Engineer: The target is flagellar assembly factor FliW from Rickettsiales: MFPKGLIGFSDSKNFCFSRSTKNNYKHFKLLQSLDNEQLCFLTLPILLKNKFIKDEDLNNAIKNLELSKSNIAIVLLCSTKEIDGKLKLVVNSRAPVFIDIVTQSAFQYVLHNSNYSLTHLL

The starting minibinder is: SDFGFDADEQYDMIINMALDMLQQGRPPSTFIKSKKDLKPLKAFFKYAKKNKLPVTVKNFKEFVKQQ

Here is the predicted structure of the unmutated complex.
């Protein structure tokens, strides 16, 4: 449940994850709105040590959200961007989603470091 | 790298994931944001269902060539 919704979709608060539909896309999870069946996000789960966001910045976000590192899952929202006429997969590394797996609450948090991209190329 | 796909593999993956979402009755509109890219996907999905074609990237590419 997203008590504050997602940026740009503040009215959508109830979501569920579903499994990847195919093995070759096992890195991704679908985040489906229960409030709006037309709203579904592709997400990329990440670990604290990852290639997109420094663990220092993730740890600061976890602290500011008053969450526990032992009970956290982190996902990046995926989208597509046309670059040089080619459709490319990108992730929002600027505003990751933090999930407390015990309470099943989720929070999209805008990182203070403005160098992170809304459209980071995979 | 873990997520470094080549350009052709990434395109196929994007299309395949979008088609999978459509087959599950889930719109890919937050994932495929451009109407230019989304419109042929929806058109192919409708065409493939009507004609009992497998919903595959290969068949999607063929559908697009014929447009």
């Amino acid at each position: 449940m997203f008590p504050k919704g997602l940026i740009g979709f503040s009215d959508s608060k109830n979501f569920c994850f579903s499994r990847s539909t195919k093995n070759n896309y096992k890195h991704f999870k679908l985040l489906q709105s229960l409030d709006n069946e037309q709203l579904c996000f592709l997400t990329l789960p990440i670990l604290l040590k990852n290639k997109f966001i420094k663990d220092e910045d993730l740890n600061n976000a976890i602290k500011n959200l008053e969450l526990s590192k032992s009970n956290i899952a982190i996902v990046l929202l995926c989208s597509t961007k046309e670059i040089d006429g080619k459709l490319k997969l990108v992730v929002n590394s600027r505003a990751p989603v933090f999930i407390d797996i015990v309470t099943q609450s989720a929070f999209q948090y805008v990182l203070h470091n403005s160098n992170y991209s809304l459209t980071h190329l995979l | 790298s873990d997520f470094g796909f080549d350009a052709d593999e990434q395109y196929d993956m994007i299309i395949n994931m979008a088609l999978d979402m459509l087959q599950q009755g889930r719109p890919p509109s937050t994932f495929i944001k451009s109407k230019k890219d989304l419109k042929p996907l929806k058109a192919f999905f409708k065409y493939a269902k009507k004609n009992k074609l497998p919903v595959t990237v290969k068949n999607f590419k063929e559908f697009v060539k014929q447009q």

Analyst: All structures and effects on binding here are model predictions, not measurements.

Engineer: What do Q10M, F31M and I32T do to the starting binder?

Analyst: That design is predicted to bind worse, with no reliable pose. Binder Q10 originally hydrogen-bonds to the backbone of target L89, which methionine's side chain cannot do. Loop residue F31 rests against target L42, S79, T80 and L89, while I32 only grazes FliW. Any of the substitutions could be responsible, and the starting design remains the template.

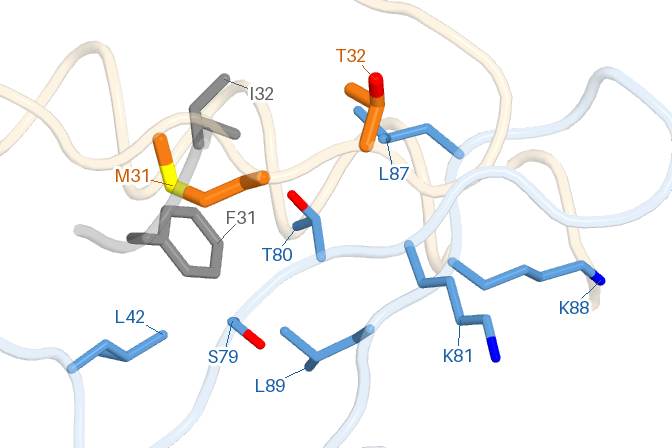
F31M and I32T, overlaid on the template's pose near target L42, T80 and L89, with old side chains gray, new ones orange and target residues blue. Here and below, any dashes link polar atoms that lie close in one sampled model; the text follows the consensus of the predictions, so the two can differ.

Engineer: How about Q10L, D12M and F31N?

Analyst: It is also predicted to bind worse, and its placement is uncertain. Leucine removes the polar tip of binder Q10, and asparagine puts a small polar group where F31 meets the target's leucines. Both are plausible costs, whereas binder D12 hardly reaches target Y25.

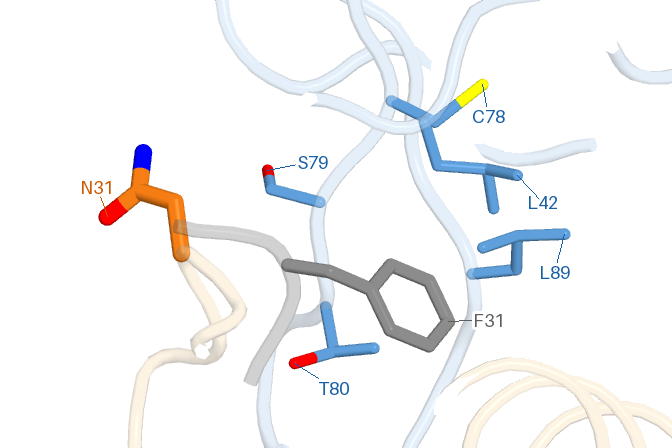
F31N, overlaid on the template's pose beside target L42, T80 and L89.

Engineer: And I14S with D20S?

Analyst: Worse binding is predicted, again without a dependable pose. Both sit on the binder's first helix, where I14 nestles against target T80, L87, K88 and L89, and D20 hydrogen-bonds to target T21. Serine probably leaves that largely hydrophobic patch unfilled, though the two effects cannot be separated.

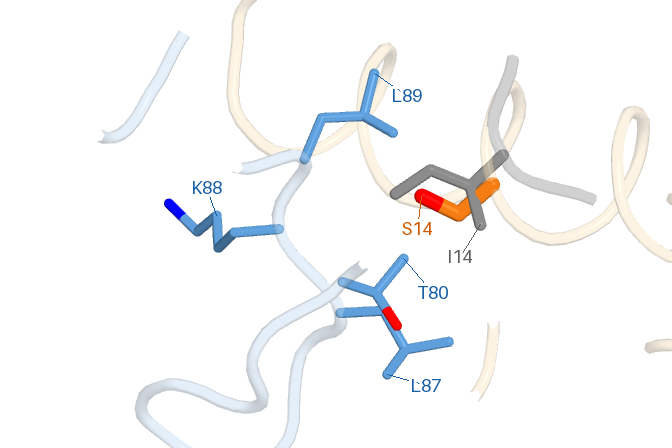
I14S beside target T80, L87, K88 and L89.

Engineer: What does Q10D do alone?

Analyst: It is predicted to bind about the same, so the template stays. The shorter aspartate loses the hydrogen bond to target L89 and only brushes L87, K88 and L89. That bond seems dispensable here.

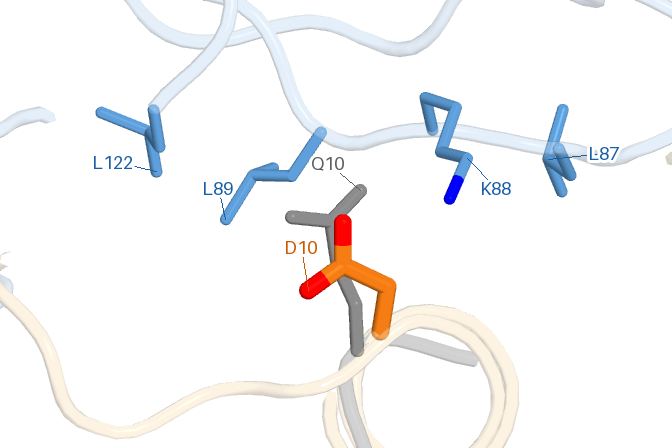
Q10D near target L87, K88 and L89.

Engineer: Suppose Q10D comes with F31Y and D37I.

Analyst: Predicted binding is essentially unchanged. Binder D10 now forms a salt bridge with target K88, Y31 keeps the phenylalanine's contacts, and I37 on the second helix lies against target L87 as aspartate did. The combination is tolerated but not carried forward.

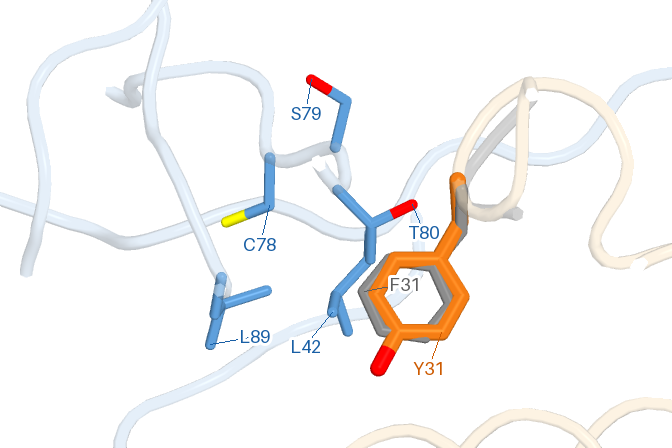
F31Y beside target L42, S79, T80 and L89.

Engineer: What about N16F and F31L?

Analyst: This design is predicted to bind better and becomes the template. Binder F16 trades asparagine's hydrogen bonds to target K22 and Y25 for packing against both, which may suit an aromatic ring. L31 gives up target L89 but keeps L42, S79 and the backbone pairing with T80. Binder Q24 and R26 also gain hydrogen bonds, to target Q32 and S33 respectively. Neither substitution can take sole credit.

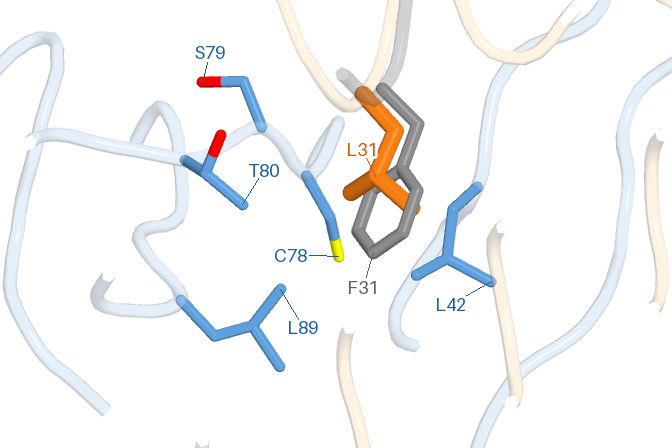
F31L beside target L42, S79, T80 and L89.

Engineer: How does Q10E fare on that template?

Analyst: Better binding is predicted, and E10 is carried forward. The template's Q10 simply lies against target K88 and L89. Glutamate keeps that packing and adds both a salt bridge to K88 and a hydrogen bond to the L89 backbone. Its extra length over aspartate probably lets it do both at once.

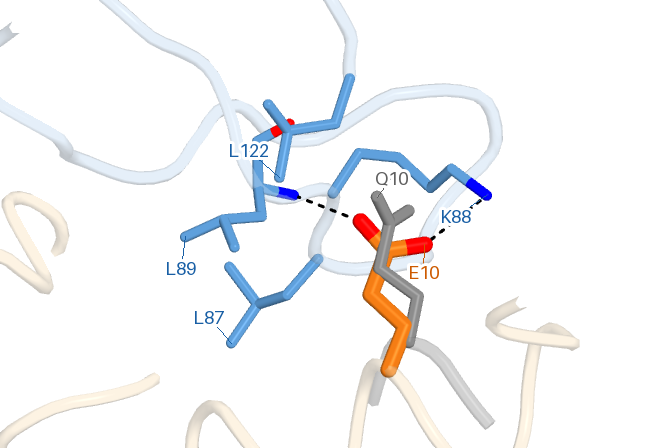
Q10E beside target K88 and L89.

Engineer: What happens with E10Q, F16M and I32M?

Analyst: The design is predicted to bind far worse, and no convincing pose emerges. Glutamine removes the charge that pairs with target K88, and methionine replaces the ring against target K22 and Y25. Binder I32 only skims target T80, so any cost there might involve the loop's shape. The template stays.

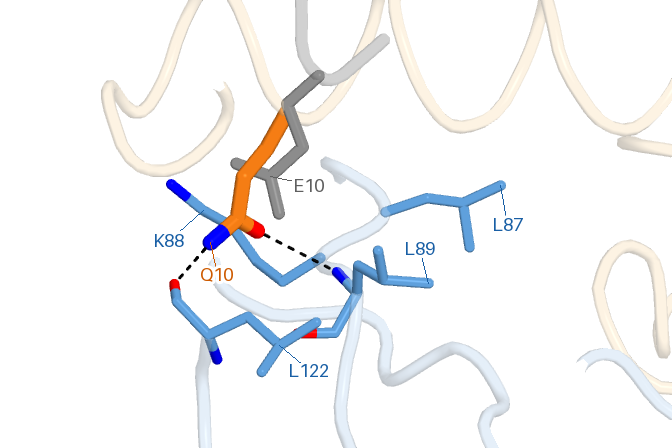
E10Q near target K88 and L89.

Engineer: And Q24H, L31Y and K33L?

Analyst: Far worse binding is predicted here too, with the binder's position unresolved. In the template, binder Q24 hydrogen-bonds to target Q32, and K33 has only a glancing contact with target S79 and T80. Tyrosine at binder position 31 was tolerated in an earlier background, so its bulk alone is not a sufficient explanation.

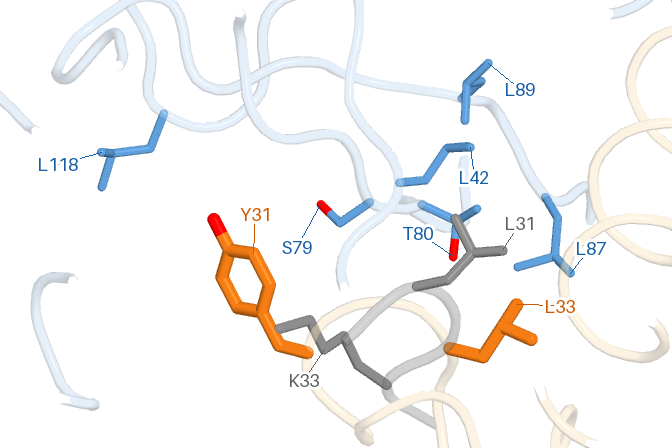
L31Y and K33L, overlaid on the template's pose near target L42, S79 and T80.

Engineer: What about E10R, D12S and P27A?

Analyst: This one is predicted to bind much worse. Binder R10 loses glutamate's contacts with target K88 and L89 and hydrogen-bonds to the backbone of target L122 instead. Repulsion from the lysine is a likely contributor. Binder S12 stays marginal to target Y25, and A27 gains a backbone hydrogen bond with target Q38, which does not rescue the design.

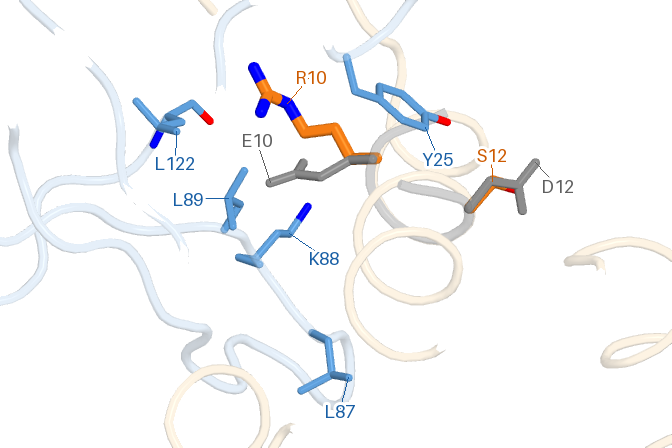
E10R and D12S with target Y25, K88, L89 and L122.

Engineer: How do S1A, R26E and D37R fare?

Analyst: They are predicted to bind far worse as a set. Binder R26 hydrogen-bonds to the backbone of target S33, N36 and L39. E26 replaces those bonds with one to target Q32 and puts a negative charge near target E37, a plausible cause. Binder R37 gains a salt bridge to target E82, but binder K36 loses its own. A1 makes only faint contact.

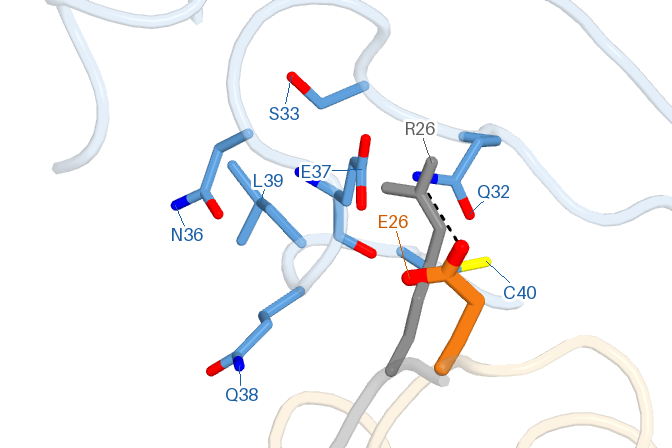
R26E among target Q32, S33, N36, E37 and L39.

Engineer: What do F3L, L31A and I32V give?

Analyst: A design predicted to bind much worse, with no trustworthy pose. All three shrink hydrophobic side chains. Binder F3 covers target H27, L44 and L122, and alanine could hardly fill L31's space beside target L42. Lost packing probably matters, but I cannot apportion it.

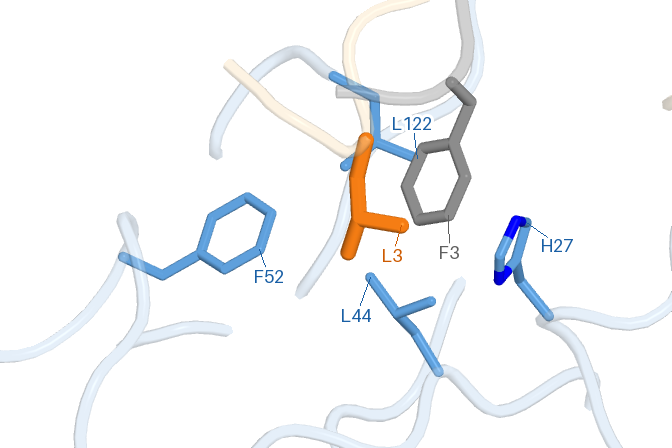
F3L near target H27, L44 and L122.

Engineer: And S1N, M13D and L31Y?

Analyst: Predicted binding is far worse, and the pose is again uncertain. Binder M13 sits against target Y25, F28 and L89, where burying an aspartate's charge should be costly. Binder S1 has no stable contact to lose. Y31 may also contribute, since both designs carrying it on this template fare badly.

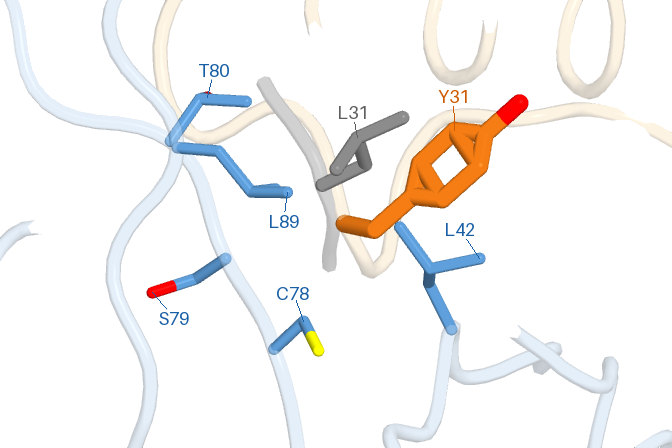
L31Y near target L42, S79, T80 and L89.

Engineer: What about F3Y with F16M?

Analyst: It is predicted to bind about as well as the template, which stays. Binder Y3 keeps the phenylalanine's contacts and reaches target F52. M16 still lies against target K22 and Y25 and adds N24, so a ring at binder position 16 does not appear essential.

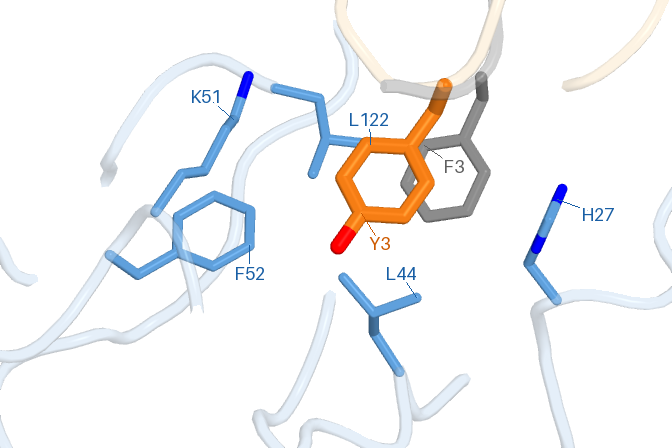
F3Y beside target H27, L44, F52 and L122.

Engineer: And F3Y with D37I?

Analyst: No real change in binding is predicted, and neither is kept. Binder Y3 again reaches target F52, this time losing L122. I37 keeps target L87 and removes a negative charge near target E82, but binder K36 loses its salt bridge to E82. These changes may offset each other.

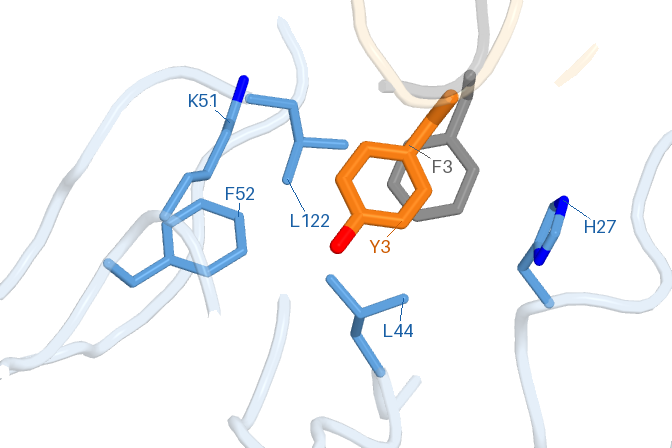
F3Y with target H27, L44, F52 and L122.

Engineer: What do M21F, P27F and P40A do?

Analyst: The design is predicted to bind better and becomes the template. Binder F21 keeps hydrophobic contact with target L30 and C40, though it loses L42. F27 lies against target Q38 and pairs with its backbone, probably using the amide hydrogen that proline lacks. A27 also paired there in a design that fared poorly, so that bond guarantees nothing. Binder A40 has no lasting target contact, and any effect is presumably on the second helix. The credit cannot be divided.

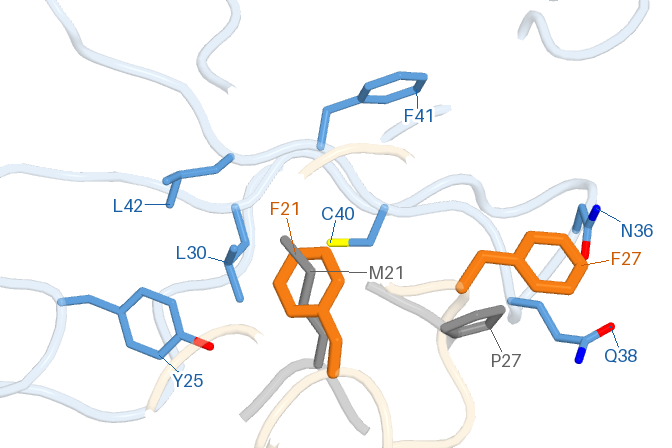
M21F and P27F near target L30, Q38, C40 and L42.

Engineer: Which design is best overall?

Analyst: That last one, carrying Q10E, N16F, M21F, P27F, F31L and P40A. It is predicted to bind far better than the start, with a confidently modelled interface: SDFGFDADEEYDMIIFMALDFLQQGRFPSTLIKSKKDLKALKAFFKYAKKNKLPVTVKNFKEFVKQQ

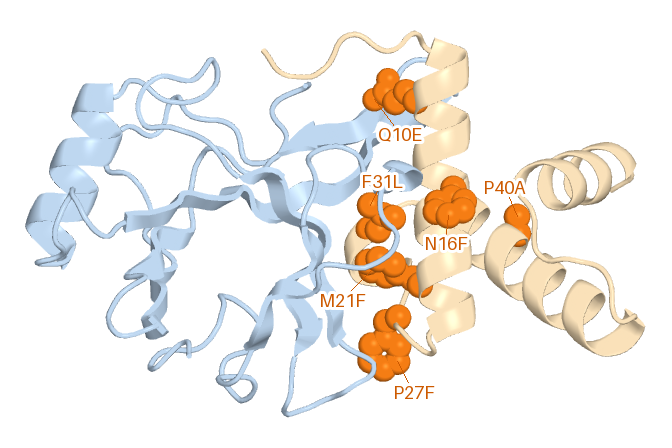
The final complex, with the target pale blue, the binder pale orange and side chains that differ from the start as orange spheres.

Engineer: So what does FliW want from a binder?

Analyst: The predictions favor a hydrophobic first-helix face, with binder M13, I14, F16, M17 and F21 spread over target Y25, F28, L30, L42, L87 and L89. They favor an aromatic residue at binder position 3, against target H27 and L44. In the loop after the helix, they favor R26 for hydrogen bonding, leucine at 31 beside target L42, and backbone bonds from binder positions 27, 30 and 31 to target Q38, C40 and T80.

The clearest single preference is glutamate at binder position 10, reaching both target K88 and the L89 backbone. The predictions argue against a positive charge at 10, a negative charge at 13 or 26, and small or polar side chains at 14 or 31, though each of those warnings comes from designs with several substitutions.